# Editing a minibinder against a putative pterin-4-alpha-carbinolamine dehydratase

The target, a putative pterin-4-alpha-carbinolamine dehydratase from Comamonadaceae: MHKLEGAALQTQLDRLPRWHFNPERHAVERRLVFSDFNAAFGFMSRVALAAEQRNHHPEWANVYNRVEIAFTTHEAGGLSLRDIEFALWVDGVASHMGA

The starting minibinder, 90 residues long: GRSRRTILIEIGDNAVALYARPEDDPDAPPSRYAVARAGPVPPSEEDRRRLLASRADIALDALREMGIERVERRVEDGVIVELTGRLEVR

Folding the sequences together gives this model.
């Protein structure tokens, strides 16, 4: 597992325009707002199951229809390609769920 | 062998929670996904039951979409309150 830095980092971040890069956490973060709690729950359930399939877990919080989600790879010391690929998958689910 | 997770989804008035734990280590603490506050409980029992049924349907759809085909259900007072399934780690 390899931490993304320099040009490699920027190249991967360009794939995630809906995400904010947090240099202090070395993580990508996104805030999502759904139409209601049920939509947020449907999103989170899918992401949770994918996290188990991938054995890679987001850091997140939810209140009602709002979800704050972040990806980083602790064993890499920061953002890795696993985070990028999972975030891209999350973008697809979020779009399908109306966020 | 292949790694698998037992998935448990608890459906309640105030929150929904998803838990996952390795099938081959039942003493391991489960991963818990905090699906936080659902908001106030609806004032009528009819609305409450409808809301909980909707959450159960959403959970079942998520399980099916992610490839979990056998789902065990626990029902209390005519409402699904718990779903259990098996998931393979890729």

The site is mostly helical. Target F37, F41, A48, L49, A50 and W89 provide a hydrophobic surface, bordered by R46, E52 and Q53 and by a strand carrying W60 and N62. The binder meets it with a helix and several strands.

All structures and binding effects here come from calculation, not measurement. Each mutant is made from and compared with the reference, the best binder so far, and its edits carry forward only if it becomes the new reference.

## 1. I7->K

Binder I7, on the first strand, rests against target L49. The mutant is predicted to bind more weakly. Lysine finds no steady partner, and binder R5 loses its salt bridge to target E52. A charge probably suits this hydrophobic spot poorly.

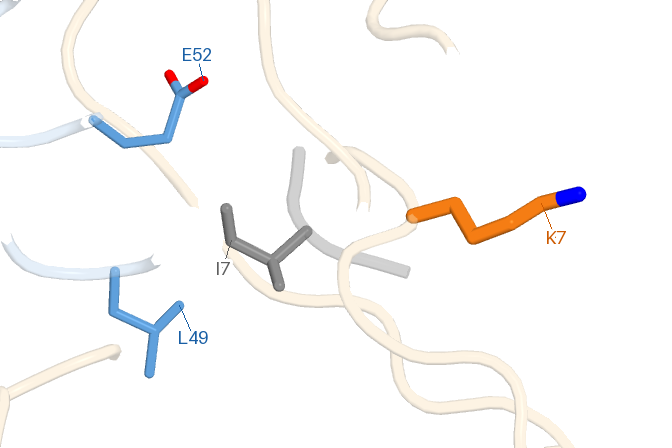
I7->K near target L49 and E52, with the old side chain gray, the new one orange and target residues blue. Throughout, dashed lines are the polar contacts of just the one model drawn; a bond that most other predictions lack is treated as absent in the text.

## 2. Y33->M

On the third strand, Y33 contacts target A48, E52, H57 and W60, hydrogen-bonding to E52 and H57. The calculation shows no clear preference. Methionine keeps A48 and E52, while backbone hydrogen bonds appear to target W60 and, from binder R37, to target N62, perhaps offsetting the lost tyrosine bonds.

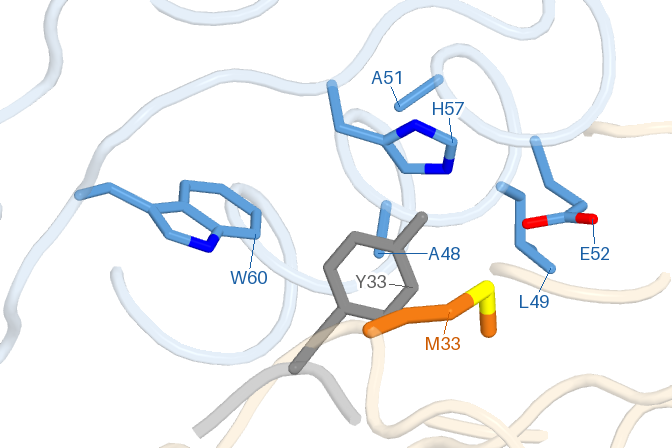
Y33->M among target A48, E52, H57 and W60.

## 3. A38->Y + L87->Y

Loop residue A38 touches target F37, and L87, on the fifth strand, covers target L49, E52 and Q53. The pair is strongly disfavored by the calculation. No reliable pose emerges, so contacts cannot explain the result or implicate either edit.

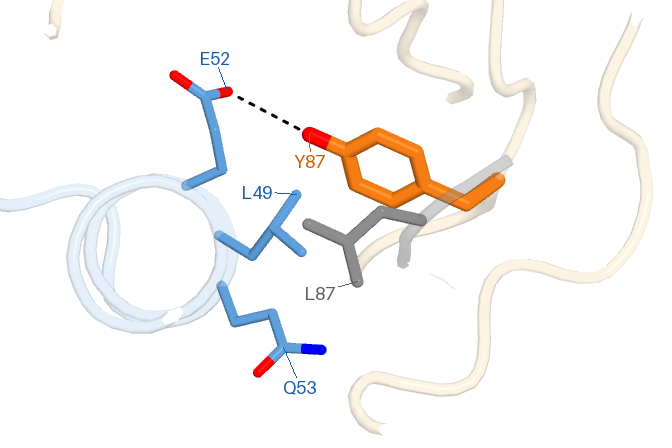
L87->Y with target L49, E52 and Q53.

## 4. M66->Q

From the binder helix, M66 reaches target L49, A50 and W89 and makes a backbone hydrogen bond with Q53. The edit is predicted to destabilize the complex greatly. Glutamine retains only L49, suggesting that an amide cannot replace a nonpolar side chain here.

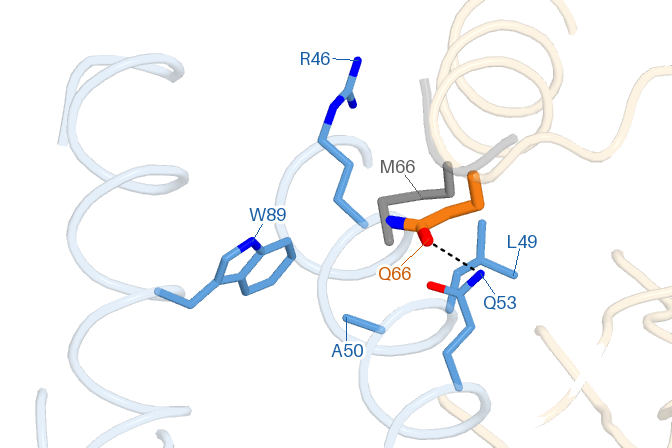
M66->Q facing target L49, A50 and W89.

## 5. R90->Y

The binder's terminal R90 lies against target Q53, bonded backbone to backbone, near the like-charged target R54. Predicted binding is much weaker. Tyrosine makes no lasting contact, and binder M66 loses target Q53 and W89. That loosening apparently outweighs any relief of repulsion.

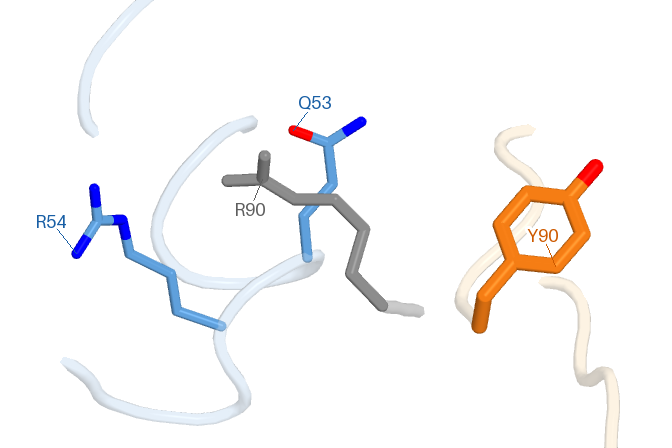
R90->Y beside target Q53 and R54.

## 6. E65->Q

E65, on the helix, forms a salt bridge with target R46. The calculation disfavors the edit. Glutamine only grazes R46, and binder M66 slips off target W89. Since the side chains are similar in size, the missing charge is the likely cause.

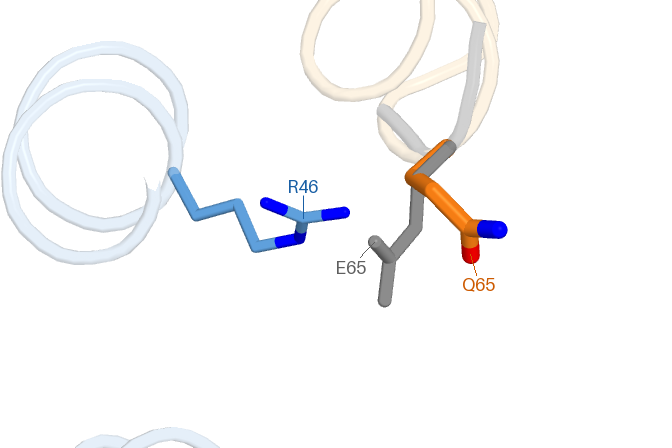
E65->Q opposite target R46.

## 7. M66->F

This edit replaces the methionine lying against target L49, A50 and W89. The mutant is predicted to bind more tightly and becomes the reference. Phenylalanine keeps those partners and also presses against target R46 and Q53, probably filling the patch more completely. Binder E88 and V89 take over from R90 in holding Q53.

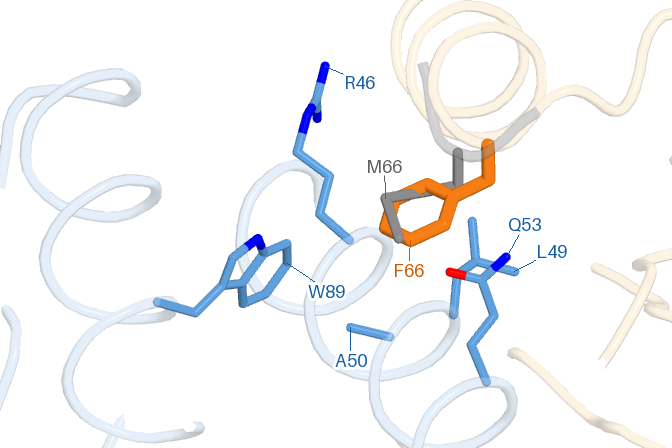
M66->F among target R46, L49, A50, Q53 and W89.

## 8. R37->E

R37, in a binder loop, only brushes target F37 and Y64. Predicted binding is essentially unchanged. Glutamate gains a main-chain hydrogen bond with Y64, which needs no particular side chain, so charge seems unimportant here.

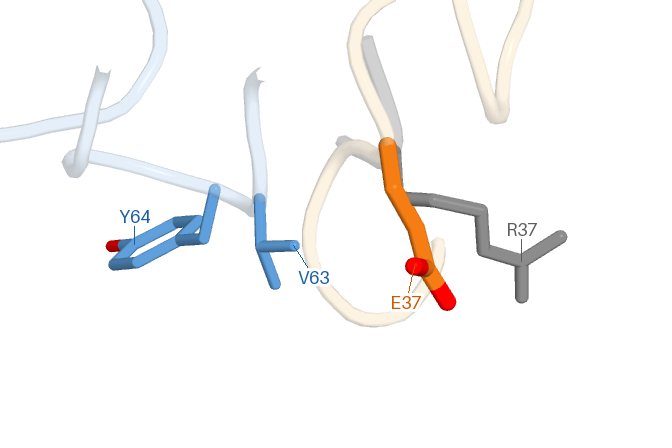
R37->E near target V63 and Y64.

## 9. A59->L

Helix residue A59 sits against target F41. Leucine is predicted to destabilize the complex. It still touches F41, but binder I58 no longer does, as though the added bulk displaces its neighbor from the ring.

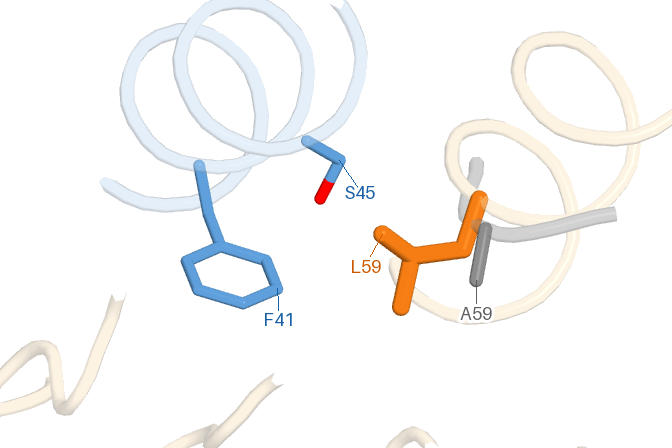
A59->L with target F41 and S45.

## 10. A59->S + L87->Y

In the reference, A59 meets target F41, and L87 meets target E52 and Q53. This mutant is predicted to bind far more weakly. The pose shifts: serine leaves F41, tyrosine contacts target L49 and hydrogen-bonds to Q53, and binder I7 loses L49. Both mutants carrying Y87 fare very poorly, but neither isolates it.

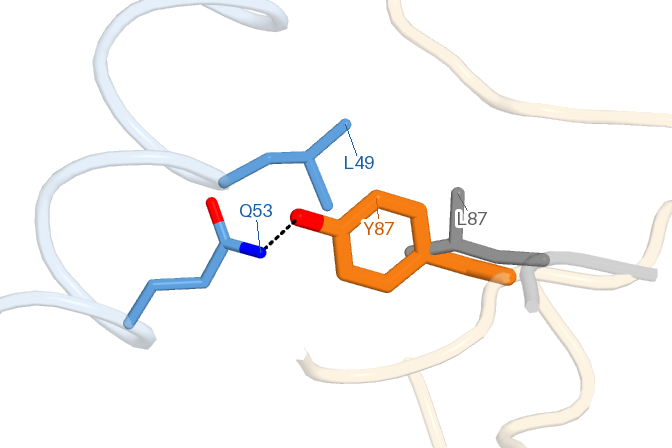
L87->Y near target L49 and Q53, with the old binder laid onto the new pose.

## 11. Y33->V + A38->P

Y33 now touches target A48, A51, E52, H57 and W60, while A38 touches target F37. The pair is favored by the calculation and becomes the reference.

Valine keeps A48 and E52 and makes a backbone hydrogen bond with W60, and proline stays on F37. Binder A34, A36 and R37 engage target W60, F41 and N62, respectively. Valine suits strands and proline stiffens loops, which may settle this segment. Y33->M gains similar contacts without benefit, however, so those alone do not explain the result.

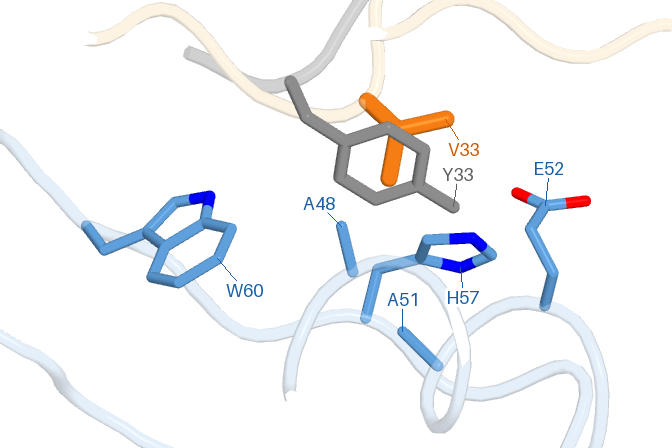
Y33->V among target A48, E52, H57 and W60.

## 12. D61->K + F66->L

On the helix, D61 skims target R46, while F66 spans the patch around target L49 and W89. Together the edits are predicted to destabilize the complex severely. Lysine hardly engages R46, and leucine falls short of W89. Losing the ring and placing a positive charge near R46 could both contribute.

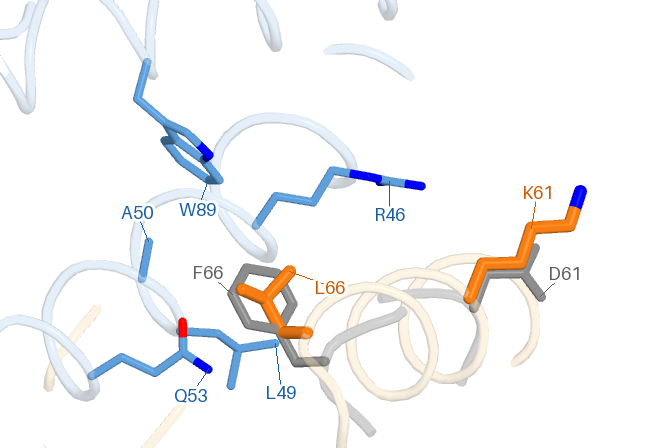
D61->K + F66->L with target R46, L49, A50, Q53 and W89.

## 13. L51->A

L51 is a helix residue with no steady target contact. The edit is predicted to stabilize the complex, making this mutant the reference. Alanine has no steady partner either, so the contacts leave the gain unexplained.

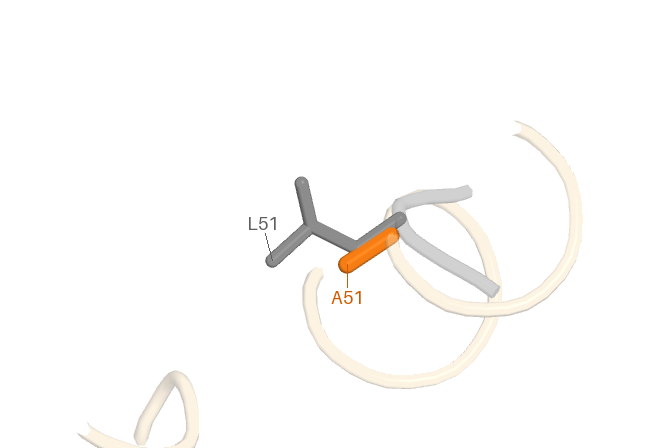
L51->A, with no target residue close enough to draw.

## 14. A59->L + F66->Q

A59 touches target F41, and F66 touches target R46, L49, A50, Q53 and W89. Weaker binding is predicted. Leucine stays on F41, but glutamine keeps only L49, and binder E88 and V89 release Q53. This agrees with the earlier single edits to L59 and Q66, though their shares cannot be separated.

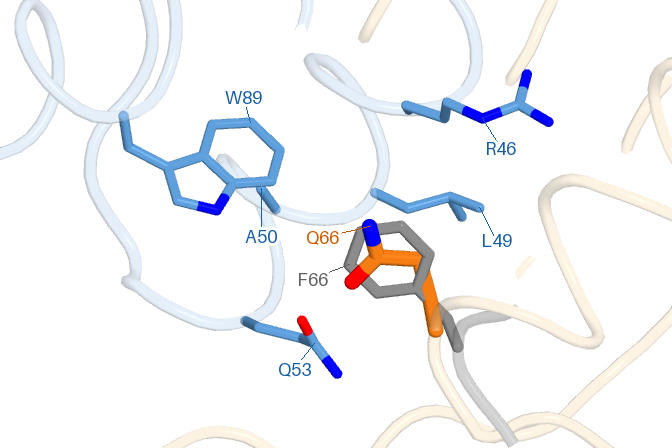
F66->Q facing target L49, A50, Q53 and W89.

## 15. R5->D

R5, on the first strand, forms a salt bridge with target E52. The calculation rates mutant and reference about equally. Aspartate puts a like charge near E52, so this pairing seems to matter little, perhaps because solvent screens it.

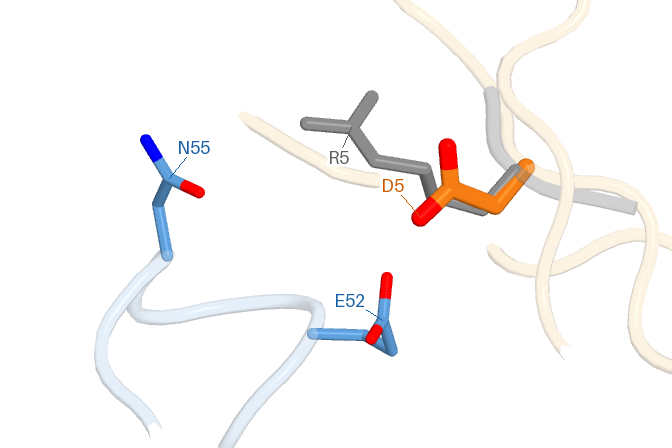
R5->D near target E52 and N55.

## 16. V33->Y + P38->A

These edits restore the starting residues where V33 contacts target A48, E52 and W60 and P38 contacts target F37. The calculation strongly disfavors the reversal. Alanine keeps F37, but tyrosine merely grazes target M44 and W60, without recovering its original hydrogen bonds. This supports valine and proline as a pair.

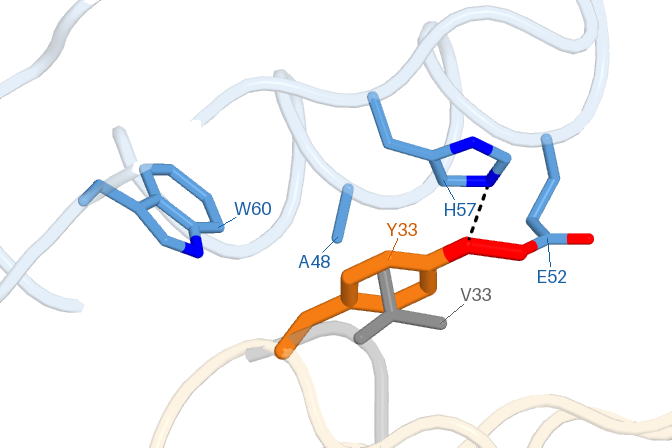
V33->Y with target A48, E52, H57 and W60.

## 17. V35->T

V35, on the third strand, lightly touches target M44 and N62. Predicted stability hardly moves. Threonine has nearly the same shape and the same marginal contacts, which probably explains why its hydroxyl is tolerated.

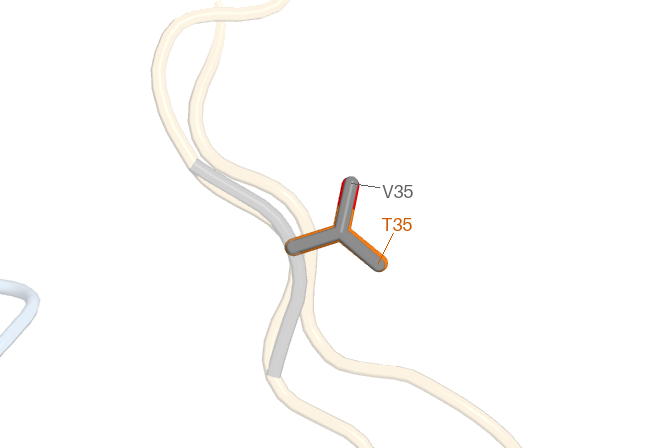
V35->T, with no target residue near enough to show.

## 18. V33->R + E65->D

V33 lies against target A48 and E52, and E65 pairs with target R46. The mutant is predicted to bind about as well as the reference. Arginine trades A48 for a salt bridge to E52 and a hydrogen bond to target H57, keeping the backbone bond to target W60. Aspartate preserves the R46 bridge. Both edits may be neutral, or their effects may cancel.

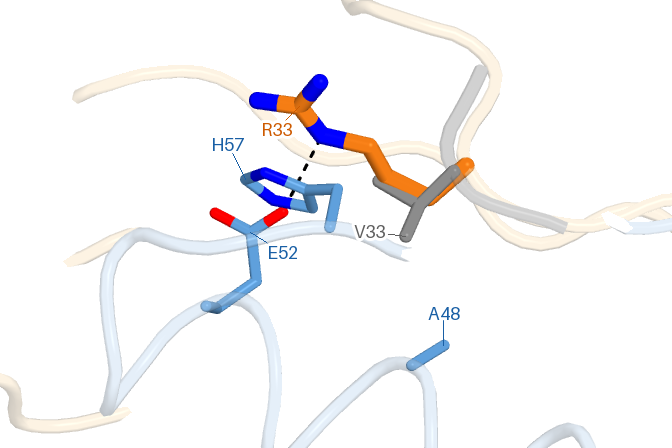
V33->R beside target A48, E52 and H57.

## 19. I7->Y

I7 still rests on target L49. Tyrosine is disfavored by the calculation. It reaches both L49 and target E52, but binder L18 loses L49, and binder E88 and V89 lose target Q53. The ring probably crowds its neighbors.

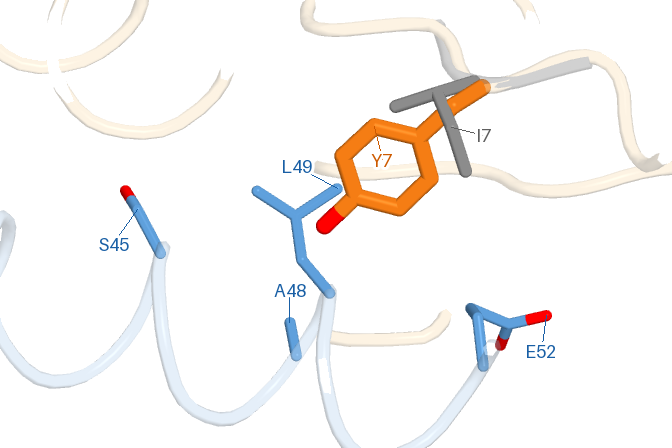
I7->Y among target S45, A48, L49 and E52.

## What this target wants from a binder

The best design is mutant 13, which carries Y33->V + A38->P + L51->A + M66->F and is predicted to bind far more tightly than the start.

Its sequence: GRSRRTILIEIGDNAVALYARPEDDPDAPPSRVAVARPGPVPPSEEDRRRALASRADIALDALREFGIERVERRVEDGVIVELTGRLEVR

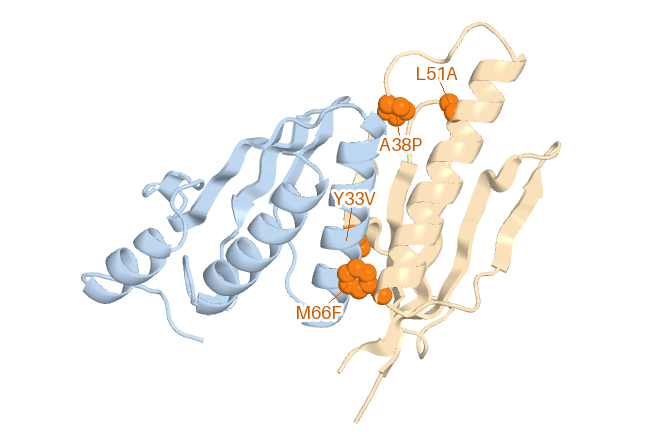
The final complex, with the target pale blue, the binder pale orange and side chains that differ from the start as orange spheres.

Along the binder helix, the predictions favor a large hydrophobic residue at 66, with phenylalanine the best tried against target L49, A50 and W89. They also favor an acid at 65 facing target R46, alanine at 59 against target F41 and, for unclear reasons, alanine at 51.

Elsewhere they favor isoleucine at 7 against target L49, and valine at 33 paired with proline at 38, flanking a segment that runs along target W60 and N62. Charge reversal is tolerated at binder positions 5 and 37, as is threonine at 35.

The predictions argue against glutamine at 65 or 66, lysine or tyrosine at 7, leucine at 59 and, in the starting design, tyrosine at 90. Tyrosine at 87 is also suspect, although it appears only alongside other edits.